Antibody Fv design against an SRPBCC family protein

The starting design is an antibody Fv modelled against an SRPBCC family protein from Nocardiaceae, with VH over neighbouring target loops and VL reaching the adjacent helices.

Target: MMYEVRVVKTIAAPIEDVFEWMTNSDNYRRVPGVFAARVLRPGTPPPQGPGAVREVVTAGMKLTERIVELDRPVLMRYRVLTSFPPMRHESGSMSFHAENGGTTVTWVSRFESTAPILTGLASRALGAAVAVGFRGVLRTAGKELGGAK

Starting design: VH: EVQLQESGPSLVKPSQTLSLTCSVTGDSIKSNAWSWIRKFPGNKLEYMGYILANGKTNYHPSLKSRISITRDTSKNQHYLQLSSVTTEDTATYYCANTSLQYWGEGTLVTVSA VL: DIVLTQSPATLSVTPGDSVSLSCRASQSVSTSLHWYQQKSHESPRLLIKYATELMSGIPSRFSGSGSGTDFTLSINSVETEDFGMYFCQQRVIRLVTFGGGTKLEIK

In silico complex, binder last:
């Protein structure tokens, strides 16, 4: 049974700025709780075009992900290749809409824990941690893009 | 077709406030930000800043003490004010949408005693 | 701030020549680099967005390439209507910046 995390936030910034901030994993280094964020293998076009493989390390999760699709400035799709805690990742996406005077970001990830027992509980626990992470990234984006006066 | 048009005085004295209006006409556009750009003599372009549809602004750091961008959504207009101008503010001023795809015709403002 | 350096400052060519205009960024802008044309007494016109994406209505003799810090605008077989100023522009780190421009003029 796939678990879905869906986080929605409106950031008071132009859509192009929000898109570029959210899709550049170098910005994640400034997110509280992120210890590392880097490109392991550049995409086409480099550095972070489709095919790029990126690593993100937090206190509660270490993952690598591949960018699958980049449709500027409205959509990025990705897939988690490896993770700890382990998961079977189906799909991930960020979508961007200019609305309500700002940019609304919808960040969706579908996955399940591969824990050998209590798989449903583990998937919910993993989902809660992922949602906290997504909200942290979005909060930092909002502060950096919309907090400057 | 969406069109942008700048208007305002073409001559401003040093130390005064430069004030310009951008009028948007045609079909409604869904841009969430409106920008001001200027082009100096010698073809140097400078992005001055933007205003979001909700009124929030972001300004070029070198201008932040002198610039104000405002809007009147009922008139489909945005306004640029640049205070304490000098001859170095002589430029052609443009308004544009968020993606910088649609630009006004530009208006030359000369700062001269 | 990200500085965009365009070279050469001036290109004098005969119609029919093929040319390349360079834009170099002081740090990576990935593919968030856009090209504009500005003819005398006109506003800038967006030619290419995101380094390589040709805008609708722009002739296919225009093309863009590059990523990161080094970008090129190419015009295959320059036509008389192509003379004017060309600017690159980036929008990655909250602040839009433009290059100093390249003037394309008739020899």
């Amino acid at each position: 049974m796939m678990y879905e995390v869906r986080v929605v936030k409106t950031i008071a910034a132009p859509i192009e700025d929000v898109f570029e901030w959210m899709t550049n994993s170098d910005n994640y280094r400034r997110v509280p709780g992120v210890f590392a964020a880097r490109v392991l293998r550049p995409g086409t076009p480099p550095p972070q075009g489709p095919g790029a493989v990126r690593e993100v390390v937090t206190a509660g999760m270490k993952l690598t992900e591949r960018i699958v699709e980049l449709d500027r400035p409205v959509l990025m799709r990705y897939r988690v290749l490896t993770s700890f805690p382990p998961m079977r990742h189906e799909s991930g996406s960020m979508s961007f809409h200019a609305e309500n005077g700002g940019t609304t970001v919808t960040w969706v990830s579908r996955f399940e824990s591969t824990a050998p027992i209590l798989t449903g509980l583990a998937s919910r626990a993993l989902g809660a941690a992922v949602a906290v992470g997504f909200r942290g990234v979005l909060r930092t984006a909002g502060k950096e893009l919309g907090g400057a006066k | 077709e969406v069109q942008l048009q700048e208007s305002g005085p073409s001559l401003v004295k040093p130390s005064q406030t430069l004030s310009l209006t951008c009028s948007v006409t045609g079909d409604s556009i869904k841009s969430n930000a409106w920008s001001w750009i200027r082009k100096f003599p010698g073809n140097k372009l400078e992005y001055m800043g933007y205003i979001l549809a909700n009124g929030k602004t972001n300004y070029h750091p070198s201008l932040k003490s002198r610039i104000s961008i405002t809007r009147d959504t009922s008139k489909n207009q945005h306004y640029l004010q640049l205070s304490s101008v000098t001859t170095e503010d002589t430029a052609t001023y443009y308004c544009a949408n968020t993606s910088l795809q649609y630009w006004g015709e530009g208006t030359l403002v000369t700062v001269s005693a | 701030d990200i500085v965009l350096t365009q070279s050469p400052a001036t290109l004098s060519v005969t119609p029919g020549d093929s040319v390349s205009l360079s834009c170099r960024a002081s740090q990576s802008v990935s593919t968030s680099l856009h090209w504009y044309q500005q003819k005398s007494h006109e506003s800038p016109r967006l030619l290419i967005k995101y380094a390589t994406e040709l805008m609708s209505g722009i002739p296919s003799r225009f093309s863009g390439s590059g990523s990161g810090t080094d970008f090129t605008l190419s015009i295959n077989s320059v036509e008389t209507e192509d003379f004017g100023m060309y600017f690159c522009q980036q929008r990655v780190i909250r602040l839009v910046t433009f290059g100093g421009g390249t003037k394309l003029e008739i020899k």

Every structure and outcome here is a computed view of the interface, not a laboratory measurement. Numbering is sequential along each chain. Binder residues carry VH or VL, and all others belong to the target.

VH Ala33, VH Tyr50, VH Leu52 and VH Thr98 gather around Pro14. VH Asn32 bridges the backbones of Ala13 and Gly102, while VH Asn54 rests on Gly101 and VH Ser99 on Glu16. VL Arg91 forms a salt bridge with Asp17, VL Tyr50 meets Arg72, and VL Arg94 lies against Leu145.

Variant 1. The swaps are VH K30S in CDR-H1, where lysine grazes Ala98, and VL T31Y in CDR-L1, where threonine brushes Pro46 and Arg72. The variant is predicted to associate about as readily as the start, which remains the working design. The serine makes no lasting contact. The tyrosine covers Pro45, Pro46 and Arg72 and hydrogen-bonds to Arg72 and the Gln48 backbone. However, VH Asn32 loses its bonds to Ala13 and Thr103, and VH Ala33 leaves Pro14, so gains and losses may cancel.

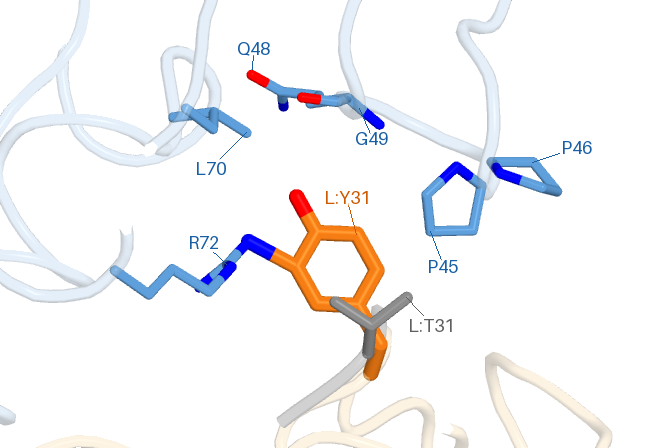
VL T31Y beside Pro45, Pro46, Gln48 and Arg72, with the old side chain gray, the new one orange and target residues blue. The close-ups each come from a single predicted structure, whose polar contacts are dashed; a bond that most other predictions lack is treated as absent in the text.

Variant 2. VH N54L changes the CDR-H2 residue on Gly101, and VH T98S the CDR-H3 residue on Pro14. The pair enhances predicted affinity and enters the working design. The leucine lies across Asn100 and Gly101, while the serine trades Pro14 for a hydrogen bond to helical Glu16. A hydroxyl suits that carboxylate and may help, but neither swap is tested alone.

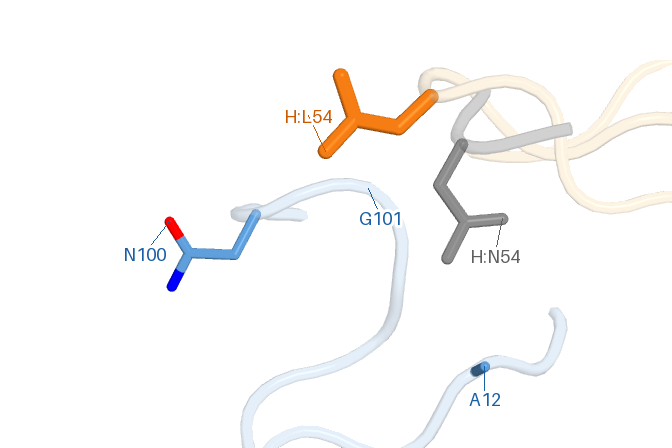
VH N54L beside Ala12, Asn100 and Gly101.

Variant 3. VH K30D replaces the lysine near Ala98, and VH S99Q replaces a CDR-H3 serine that touches Glu16 and bonds to it through its own backbone. The variant is computed to be affinity-lowering and is set aside. The aspartate finds no steady partner, and the glutamine touches Glu16 without the hydrogen bond. VH Asn32 also loses its bonds to the Ala13, Ile15 and Gly102 backbones, suggesting that VH sits less snugly.

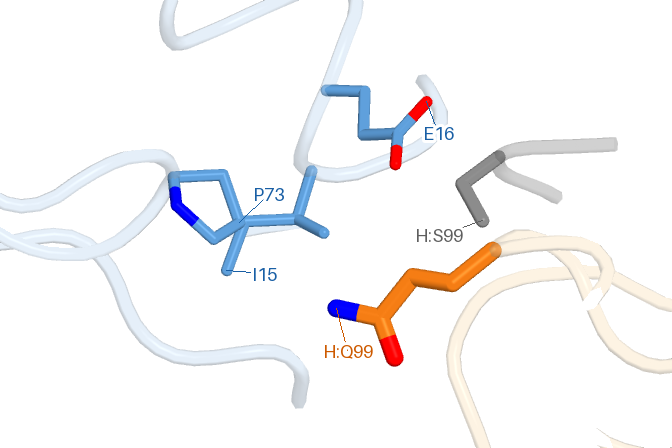
VH S99Q beside Ile15, Glu16 and Pro73.

Variant 4. VL R94S shortens a CDR-L3 arginine that now only skims Asp17, Glu144, Leu145, Gly147 and Ala148. Under this swap, predicted affinity goes down sharply, so the arginine stays. The variant cannot be placed reliably on the target. Losing positive charge near acidic residues may matter, though such light contacts do not explain so large a drop.

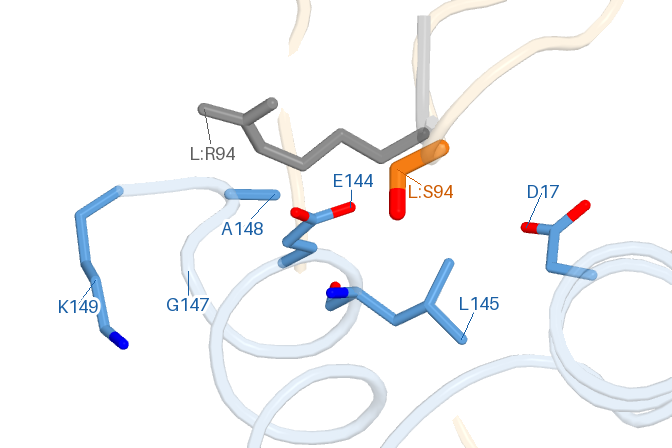
VL R94S laid onto the earlier pose, near Asp17, Glu144 and Leu145.

Variant 5. This variant combines VH N32F, VH Y50M and VH L54T. The asparagine bonds to Thr103 and the Ala13, Ile15 and Gly102 backbones, the tyrosine rests on Pro14, and the leucine covers Asn100 and Gly101. The modelled grip is far looser than before, and the working design stands. No dependable pose emerges. Phenylalanine may crowd a polar site where its ring cannot replace the hydrogen bonds, but any of the swaps could be responsible.

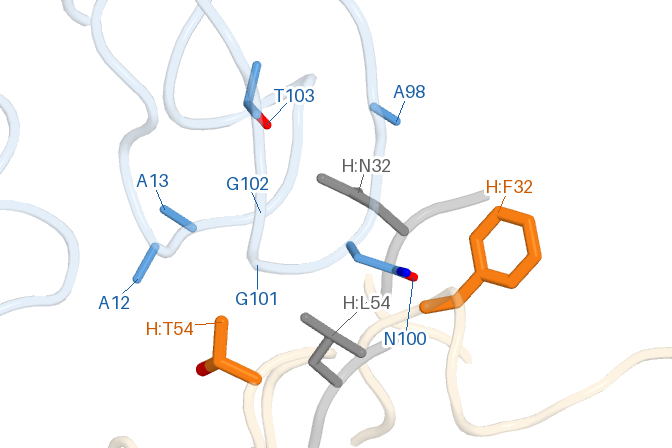
VH N32F and VH L54T near Ala13, Asn100, Gly102 and Thr103.

Variant 6. VH N32G removes the same bridging side chain, VH L54N restores asparagine beside Asn100 and Gly101, and VL V92H replaces a CDR-L3 valine with no stable contact. With these in place, the binder is predicted to outbind the working design, and all are carried forward. VH Gly32 pairs backbone to backbone with strand residue Glu99, as VH Asn54 does with Asn100. VH Ser31 and VH Ala53 settle onto Glu99 and Asn100 respectively, while VH Leu52 leaves Pro14 and the histidine just reaches Asn24. Glycine plausibly lets the main chains approach, although its share is not isolated.

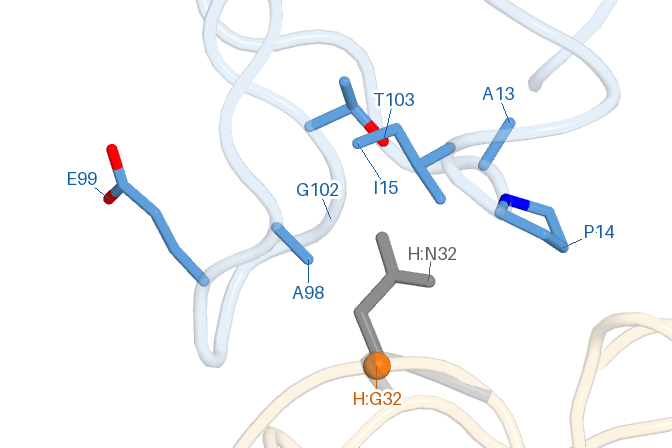
VH N32G near Ala13, Ile15, Glu99 and Gly102.

Variant 7. VH S31R enlarges the CDR-H1 serine on Glu99, and VL R91D reverses the charge of the CDR-L3 arginine that touches Glu16 and pairs with Asp17. The variant is expected to associate far less readily and is dropped. Its placement is uncertain. An aspartate facing these acidic residues would probably replace attraction with repulsion, and the added bulk in CDR-H1 may also contribute.

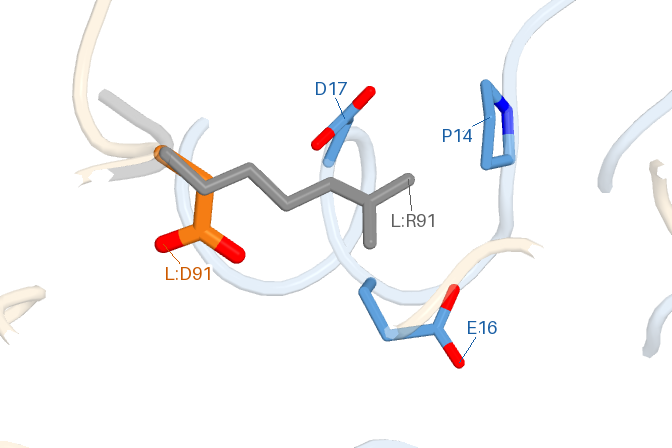
VL R91D laid onto the earlier pose, near Pro14, Glu16 and Asp17.

Variant 8. VH A53G removes the methyl group from a CDR-H2 alanine resting on Asn100. The swap enhances predicted affinity and joins the working design. The glycine backbone bonds to both the backbone and side chain of Asn100, and the VH Lys30 backbone gains a bond to that residue too. Less bulk or greater backbone freedom probably allows this closer polar fit.

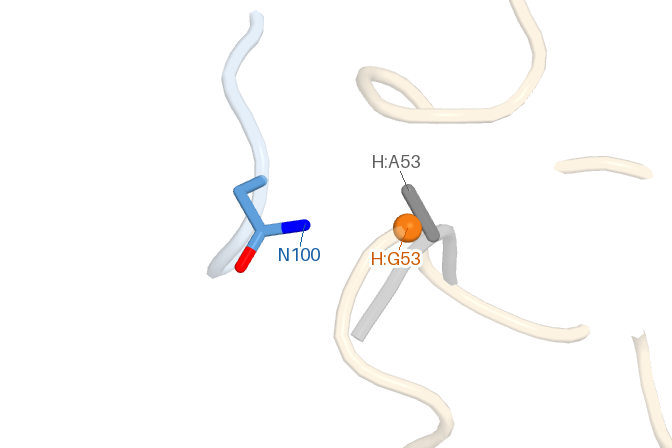
VH A53G beside Asn100.

Variant 9. VH S98G removes the CDR-H3 hydroxyl that bonds to Glu16. The prediction marks it as affinity-lowering, so serine is retained. Glycine keeps only a faint contact with Glu16, making the missing hydrogen bond the likely cost.

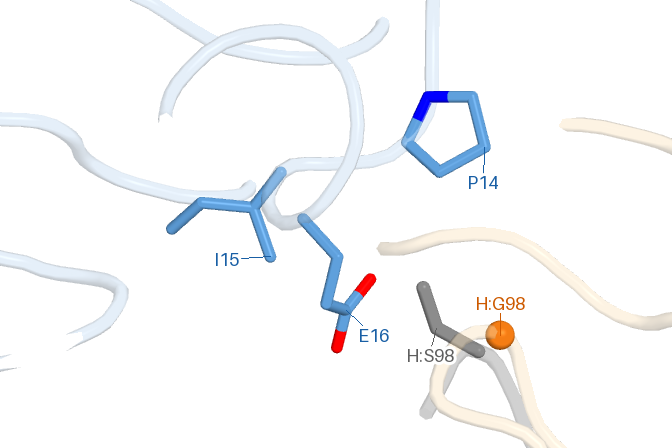
VH S98G beside Pro14, Ile15 and Glu16.

Variant 10. VH Y50N and VH K56Y change CDR-H2 residues lying on Pro14 and Ala12 respectively, and VL R91A truncates the arginine at Glu16 and Asp17. Under these swaps, computed affinity falls steeply, and none is kept. There is no trustworthy pose to inspect. Alanine cannot form the salt bridge, a plausible cause shared with variant 7, but losing the aromatic ring on Pro14 could matter too.

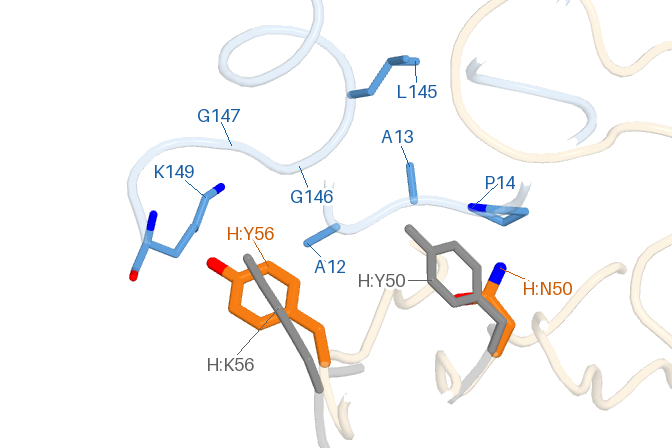
VH K56Y and VH Y50N laid onto the earlier pose, near Ala12, Pro14 and Gly146.

Variant 11. VH K30T and VH G53N replace residues whose backbones bond to Asn100, and VL T31E replaces the threonine loosely touching Pro46, Pro47 and Arg72. The predicted grip is much looser, leaving the working design unchanged. The glutamate gains a salt bridge to Arg72, and the asparagine bonds to the Gly101 backbone. Yet both VH positions lose Asn100, and VH Ser31 and VH Gly32 lose Glu99. A side chain at VH position 53 may hold the loops apart, consistent with variant 8.

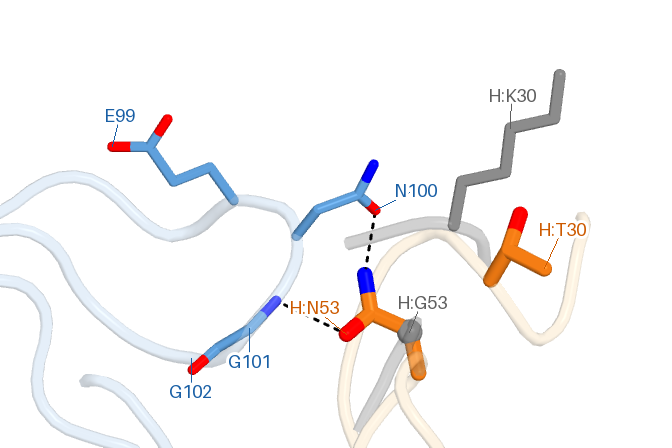
VH G53N and VH K30T beside Glu99, Asn100, Gly101 and Gly102.

Variant 12. VH K30T, VH G32N and VH S98T alter residues that hydrogen-bond to Asn100, Glu99 and Glu16 respectively. With these in place, the binder is predicted to underperform the working design, which stays. VH Thr98 keeps the Glu16 bond and touches Pro14, but VH Thr30 only grazes Asn100, and VH Asn32 has no steady partner. VH Ser31 leaves Glu99 and VH Ala33 leaves Pro14, pointing to a poorer CDR-H1 fit.

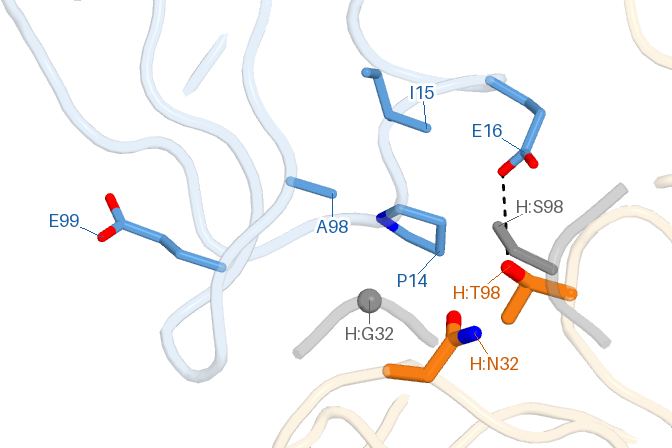
VH S98T and VH G32N near Pro14, Glu16 and Glu99.

Variant 13. VH K30P replaces the lysine whose backbone bonds to Asn100, VH L52F the CDR-H2 leucine on Ala12 and Gly102, and VL T31M the threonine near Pro46, Pro47 and Arg72. The variant is modelled as associating far less readily and is not adopted. Phenylalanine spreads over Ala13, Pro14 and Asn100 through Gly102, while proline makes no lasting contact and methionine only light ones. The VH Gly32 bond to Glu99 and the VH Gly53 bond to the Asn100 side chain disappear. The ring's bulk or proline's rigidity may disturb the backbone fit.

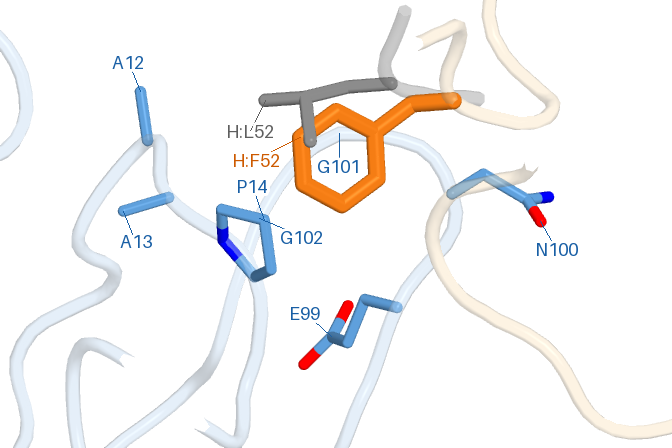
VH L52F near Ala12, Pro14, Asn100 and Gly102.

Variant 14. VH G32N and VH S98T restore the starting residues at positions bonded to Glu99 and Glu16, this time retaining VH Lys30. The pair reduces predicted affinity and is not kept. Threonine again bonds to Glu16, and asparagine again lacks a stable contact. VH Lys30, VH Ser31 and VH Ala33 lose their partners, although VL His92 gains a bond to Glu20. The decline in variant 12 thus does not require VH K30T, and replacing the glycine is the likelier, though unisolated, cause.

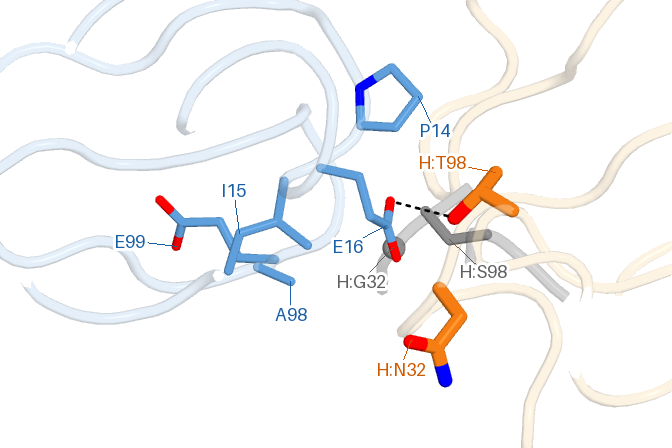
VH S98T and VH G32N with Pro14, Ile15, Glu16, Ala98 and Glu99.

The best design overall is variant 8, which differs from the start by VH N32G, VH A53G, VH T98S and VL V92H. It is predicted to bind far better than the start, with a confidently modelled interface.

Final design: VH: EVQLQESGPSLVKPSQTLSLTCSVTGDSIKSGAWSWIRKFPGNKLEYMGYILGNGKTNYHPSLKSRISITRDTSKNQHYLQLSSVTTEDTATYYCANSSLQYWGEGTLVTVSA VL: DIVLTQSPATLSVTPGDSVSLSCRASQSVSTSLHWYQQKSHESPRLLIKYATELMSGIPSRFSGSGSGTDFTLSINSVETEDFGMYFCQQRHIRLVTFGGGTKLEIK

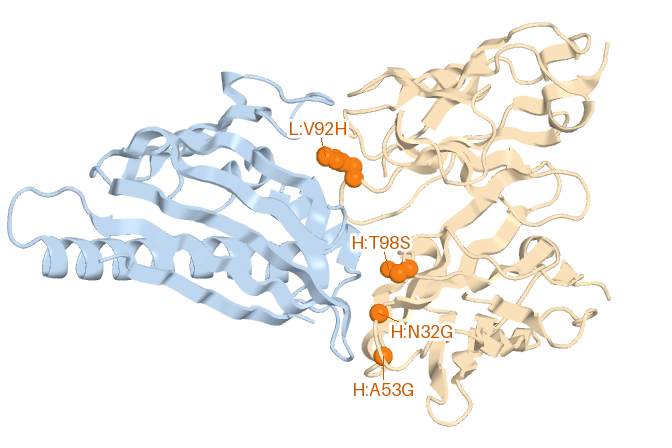
The whole final complex, with the target pale blue, the binder pale orange and side chains that differ from the start as orange spheres.

The predictions favor a close backbone fit along Glu99 and Asn100, made by VH Lys30, VH Gly32, VH Gly53 and VH Asn54. Glycine is favored at VH position 53 on direct evidence, and at VH position 32 on the evidence of combined swaps. At the acidic helix, they favor a hydroxyl at VH position 98 for Glu16, serine beside it at VH position 99, and VL Arg91 for Asp17. VL Arg94 is worth keeping despite its light contacts. VH Ala33, VH Tyr50 and VH Leu52 supply nonpolar packing around Pro14 and Ala12, and VL Tyr50 covers Glu20 and Arg72, though none is tested alone.

The predictions argue against removing either CDR-L3 arginine or the VH Ser98 hydroxyl, and against combinations that add bulk or rigidity where VH meets Glu99 through Gly102. Extra contacts near Arg72 bring no predicted gain in variants that also give up VH hydrogen bonds.